The target is the co-chaperone protein HscB homolog from a Saprospiraceae bacterium: MNYFELFEIPVSFELDTVELKRKYYVLSKTFHPDRFTLKSETEQLLALNQSTEINKAYRTLKERQSRIRYILELKGVIFVEGQEKVPQDFLMEMMEINESLMELKLDPEPSSIRRIEKQIEEIETSLGKEISAVMELIDLDNPDESKLELVKIYYLKTKYLQRLRENLFN

The starting binder is a 115-residue nanobody (VHH), numbered sequentially rather than by an antibody scheme: EVQLVESGGGLVQAGESLRLSCAASGSDDIILIMGWYRQPPGKQREGVAAISTFGTIEYAESVKGRFAISKANAKNTVYLQMNSLRPEDTAVYYCKVVGLNGDYWGQGTQVTVSS

The site is mostly helical. It combines the target's hydrophobic Leu27, Phe31, Phe36 and Leu46 with polar Thr30, Ser40, Asn49 and Gln50 and charged Arg35, Lys39 and Glu43. The nanobody meets it with all three complementarity-determining regions (CDRs) and framework Tyr37. Every structure and binding effect described here is computed, not measured.

The first candidate, L32W, is predicted to weaken binding sharply. The binder's Leu32, in CDR1, rests against the target's Thr30 and Phe31. With tryptophan the model cannot place the binder reliably, so there are no new contacts to read, but the indole may be too bulky here.

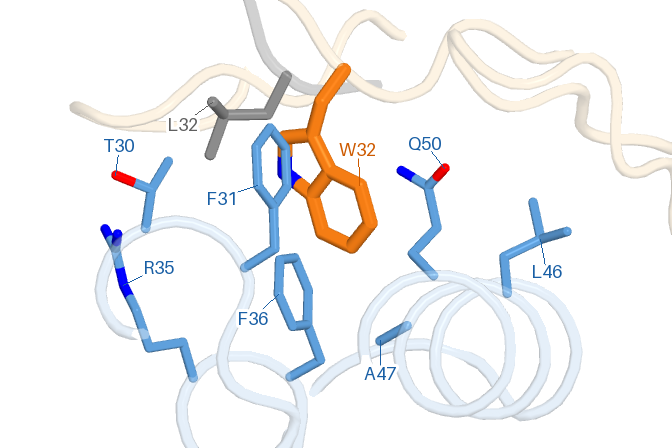
L32W near the target's Thr30 and Phe31, with the old side chain gray, the new one orange and target residues blue. In every panel, a dashed line is a polar contact in that particular model; the discussion ignores those that don't recur across predictions.

L100R, in CDR3, underperforms the starting design in silico. The binder's Leu100 hydrogen-bonds through its backbone to the target's Arg35, whereas the variant's placement is uncertain. Repulsion between the two arginines is a plausible cause.

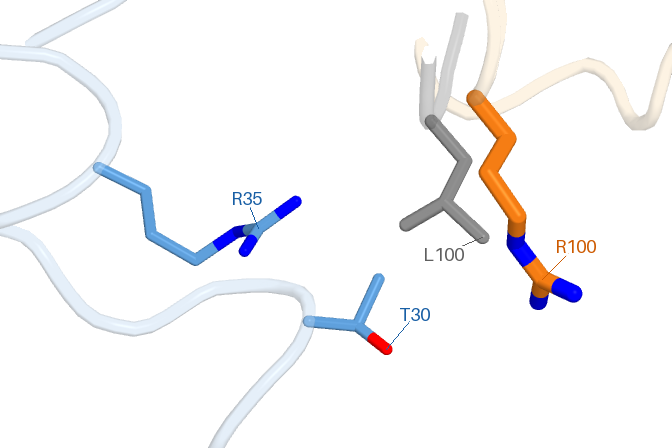
L100R beside the target's Thr30 and Arg35.

A candidate combining F54H and D103W is much less likely to bind, by the model. The binder's Phe54, in CDR2, lies among the target's Met1, Leu6, Leu27, Phe31 and Gln50, while its Asp103, in CDR3, forms a salt bridge with the target's Lys39. The edits put a more polar ring in a greasy pocket and remove a paired charge. No dependable complex emerges, and either could be responsible.

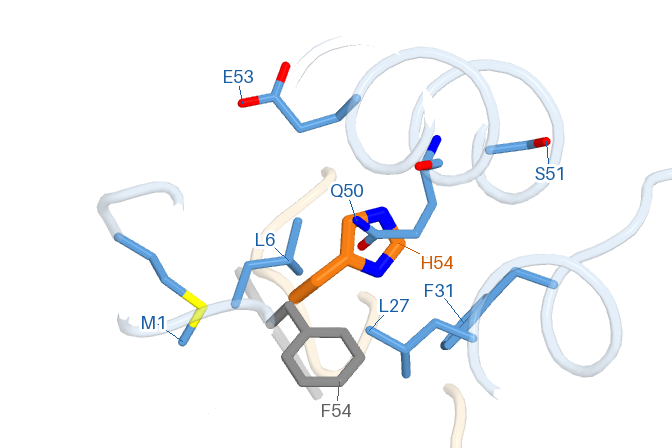
F54H, laid onto the earlier design's pose, near the target's Met1, Leu6, Leu27, Phe31 and Gln50.

I51W comes out behind in the prediction. The binder's Ile51, in CDR2, only grazes the target's Leu46, and the variant has no trustworthy docked position. The contacts do not explain the loss, though tryptophan might disturb the nanobody's own packing.

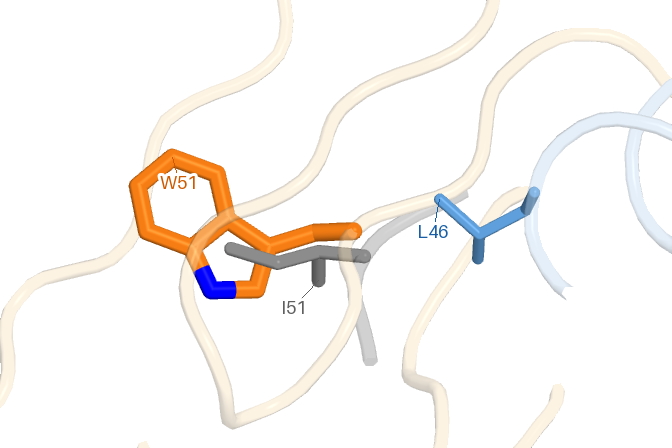
I51W with the target's Leu46.

Together, L32V and I33T are predicted to diminish binding greatly, and the binding mode becomes uncertain. Valine shortens the side chain facing the target's Thr30 and Phe31. Threonine puts a hydroxyl where the binder's Ile33 lay against the target's Phe36 and Leu46, which may be costly on so nonpolar a surface. This candidate alone cannot separate the edits.

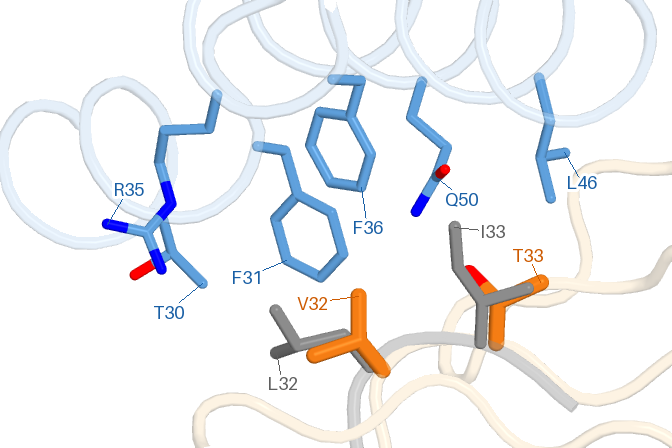
L32V and I33T near the target's Thr30, Phe31, Phe36 and Leu46.

V98I is predicted to strengthen binding and is carried forward as the best design so far. In CDR3, the binder's Val98 only just reaches the target's Phe36, Lys39 and Glu43, whereas isoleucine fits against them. Its extra carbon probably fills a gap between the aromatic ring and the aliphatic stems of the charged residues.

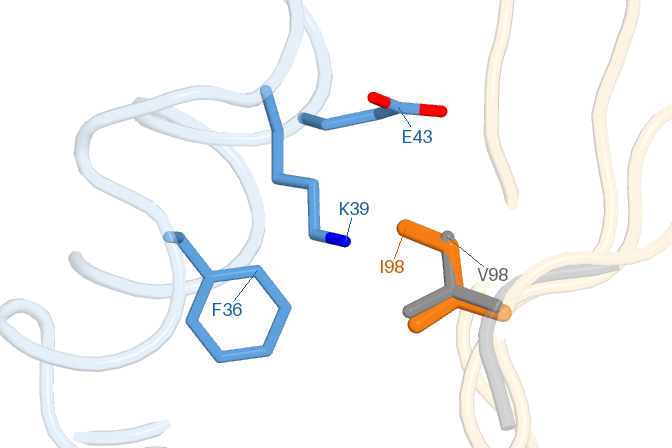
V98I with the target's Phe36, Lys39 and Glu43.

Adding T56M and L100Q outperforms the V98I design in silico, and both edits are kept. In CDR2, the binder's Thr56 touches the target's Asn49 and hydrogen-bonds to Gln50. Methionine gives up that bond but stretches across Leu46, Asn49, Gln50 and Glu53, and the binder's Ser52 also settles against Leu46. The binder's Gln100 makes the backbone hydrogen bond to the target's Arg35, which Leu100 only skims in the V98I design. Broader packing may outweigh the lost bond, but neither edit is tested alone here.

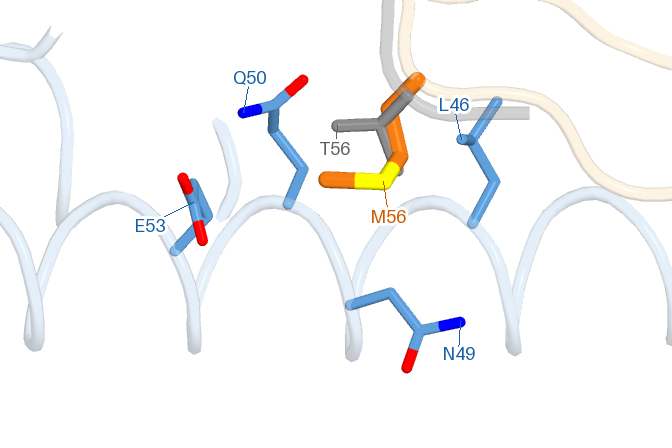
T56M with the target's Leu46, Asn49, Gln50 and Glu53.

The candidate with L32V, I57S and Y59H comes out ahead in the prediction and becomes the best design so far. The binder's Val32 retains leucine's contacts with the target's Thr30 and Phe31, while CDR2 positions 57 and 59 remain at the fringe, near the target's Leu46 and Thr42 respectively. Elsewhere, the binder's Ile33 and Ser52 gain contact with Phe31, and its Gly99 backbone bonds to Arg35. The gain may reflect closer seating and cannot be assigned to one edit. Since valine is tolerated here, I33T becomes the likelier cause of the earlier loss.

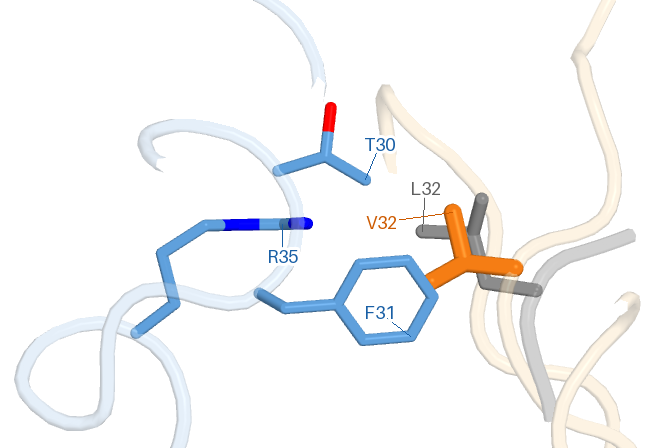
L32V with the target's Thr30, Phe31 and Arg35.

I33Q with H59Q is predicted to weaken binding substantially. The binder's Gln33 still meets the target's Phe36 and Leu46 and adds a hydrogen bond to the Glu43 backbone, but loses Phe31. The binder's Ser52 also loses Phe31, and its Met56 loses Leu46. Position 59 stays marginal, so the likelier explanation is that a polar group at 33 disrupts hydrophobic packing, although neither polar replacement there is isolated.

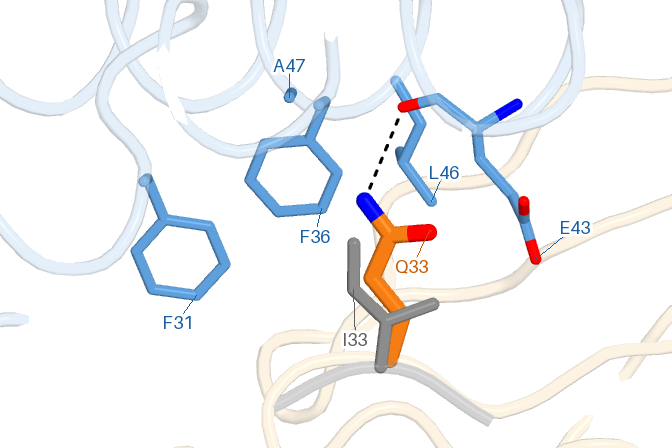
I33Q with the target's Phe31, Phe36, Glu43 and Leu46.

S57D leaves predicted binding essentially unchanged and is not kept. Like serine, the binder's aspartate merely brushes the target's Leu46, so its charge apparently has little to act on.

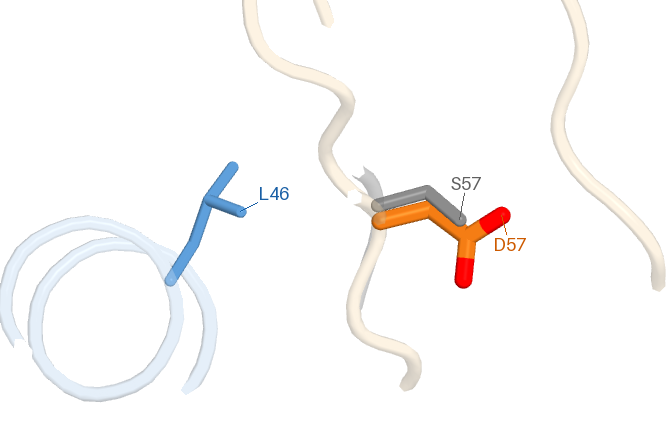
S57D with the target's Leu46.

F54G falls far behind the best design so far in the prediction. The binder's Phe54 nestles against the target's Met1, Leu27, Phe31 and Gln50, whereas glycine leaves only faint contact with Met1, Leu6 and Gln50. The binder's Met56 also slips off Leu46. This single edit suggests that filling the pocket matters, both directly and for seating CDR2.

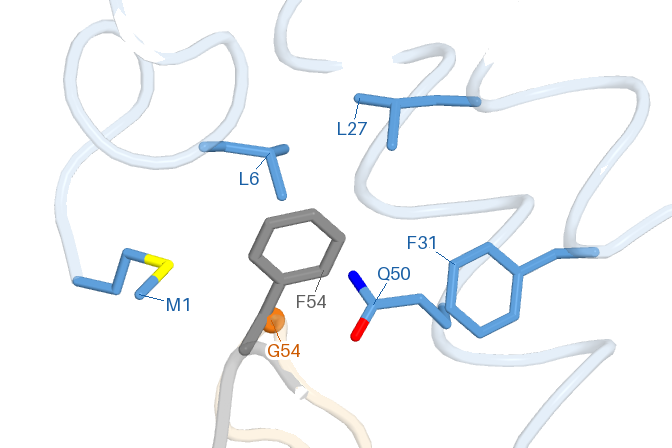
F54G with the target's Met1, Leu6, Leu27, Phe31 and Gln50.

With S57W, the binder is about as likely to bind as before, by the model, and serine stays. Even tryptophan gains no more than a glancing contact with the target's Leu46, suggesting that this side chain points largely away from the interface.

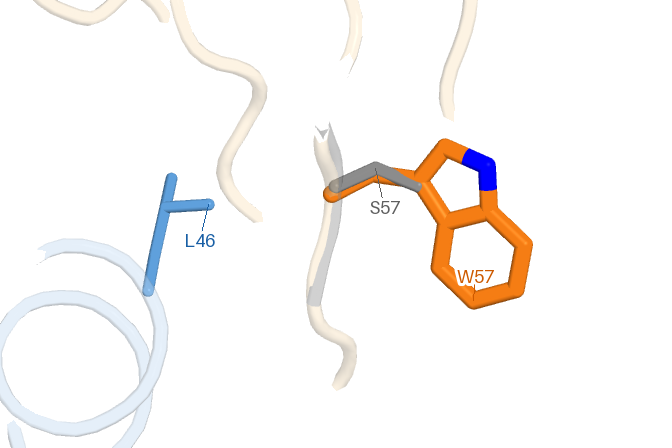
S57W with the target's Leu46.

The reversion Q100L performs on a par with the best design so far in silico and is not adopted. The binder's Gln100 hydrogen-bonds to the target's Thr30, leucine makes nonpolar contact there instead, and both keep the backbone bond to Arg35. Either neutral side chain seems adequate, which points to T56M as the more probable source of the earlier joint gain.

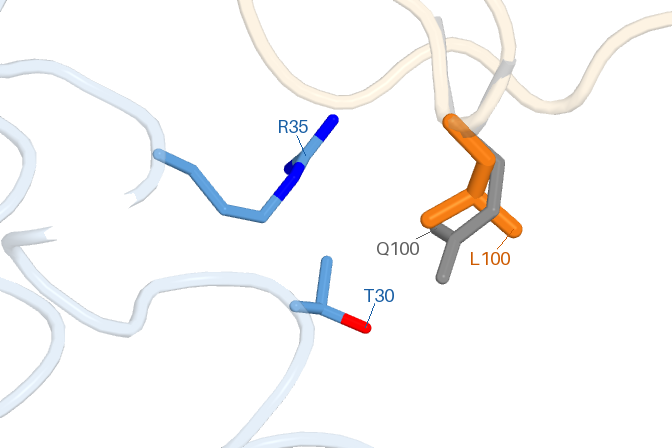
Q100L with the target's Thr30 and Arg35.

V32I, T53L and F54L together come out level in the prediction, and none is retained. The binder's Ile32 keeps the contacts with the target's Thr30 and Phe31, and its Leu53 lightly touches Phe31, where threonine had no persistent contact. The binder's Leu54 holds Leu27, Phe31 and Gln50 and exchanges Met1 for the target's Ile54. The bond from the binder's Gly99 to Arg35 is lost. An aliphatic side chain can apparently fill the pocket, though the edits may offset one another.

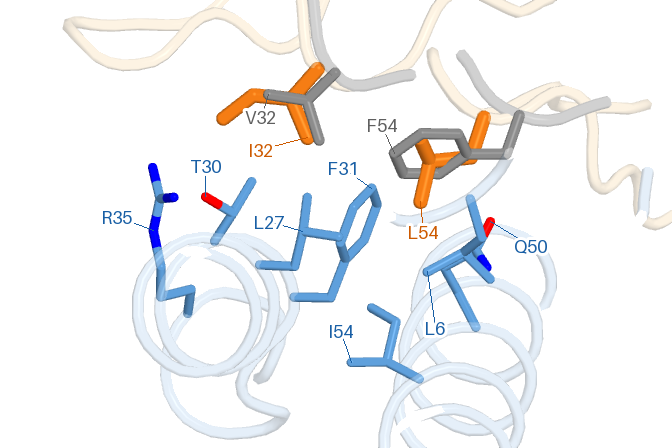
F54L and V32I with the target's Leu27, Thr30, Phe31, Gln50 and Ile54.

K96L is predicted to have little effect on binding, and lysine stays. In CDR3, the binder's Lys96 forms a salt bridge with the target's Glu43 but also sits near the like-charged Lys39. Leucine removes both interactions and hardly reaches Glu43, so the lost attraction and relieved repulsion may roughly cancel.

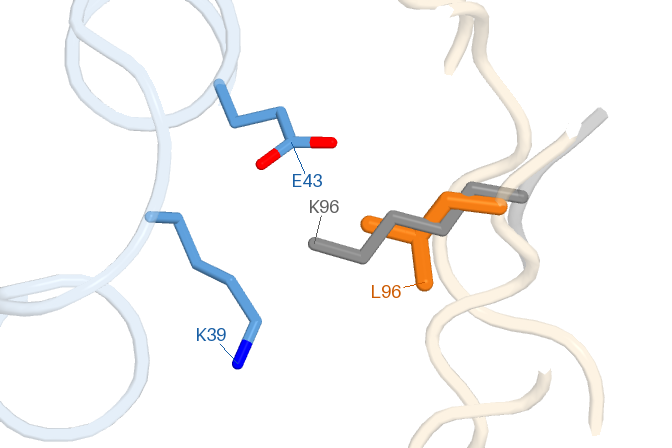
K96L with the target's Lys39 and Glu43.

The best design overall carries L32V, T56M, I57S, Y59H, V98I and L100Q. It far outperforms the starting design in silico, and its interface is modelled with confidence: EVQLVESGGGLVQAGESLRLSCAASGSDDIIVIMGWYRQPPGKQREGVAAISTFGMSEHAESVKGRFAISKANAKNTVYLQMNSLRPEDTAVYYCKVIGQNGDYWGQGTQVTVSS

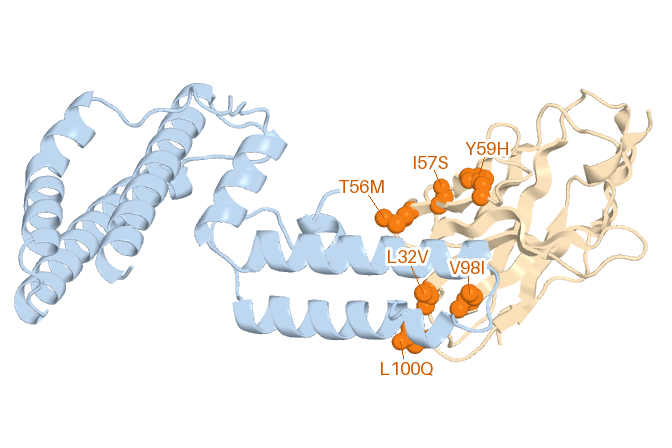
The final complex, with the target pale blue, the binder pale orange and side chains that differ from the start as orange spheres.

The predictions favor a binder that covers this target's hydrophobic patch with well-fitted nonpolar side chains. They favor isoleucine at binder position 33 against the target's Phe31, Phe36 and Leu46, and phenylalanine, or possibly leucine, at 54 against Leu27 and Phe31. Isoleucine suits 98 beside Phe36, methionine appears to suit 56 along the Leu46 helix, and a modest aliphatic residue suits 32.

Around this core, the modelled binder keeps hydrogen bonds from Tyr37 to the target's Ser40 and Glu43, Ser52 to Gln50, Glu58 to Asn49, and the backbone at 99 and 100 to Arg35, plus the salt bridge from Asp103 to Lys39. None of these is tested in isolation. Position 57 is permissive, 100 accepts glutamine or leucine, and the salt bridge at 96 appears dispensable. The predictions disfavor tryptophan at 32 or 51, arginine at 100, an emptied pocket at 54 and, less certainly, polar residues at 33.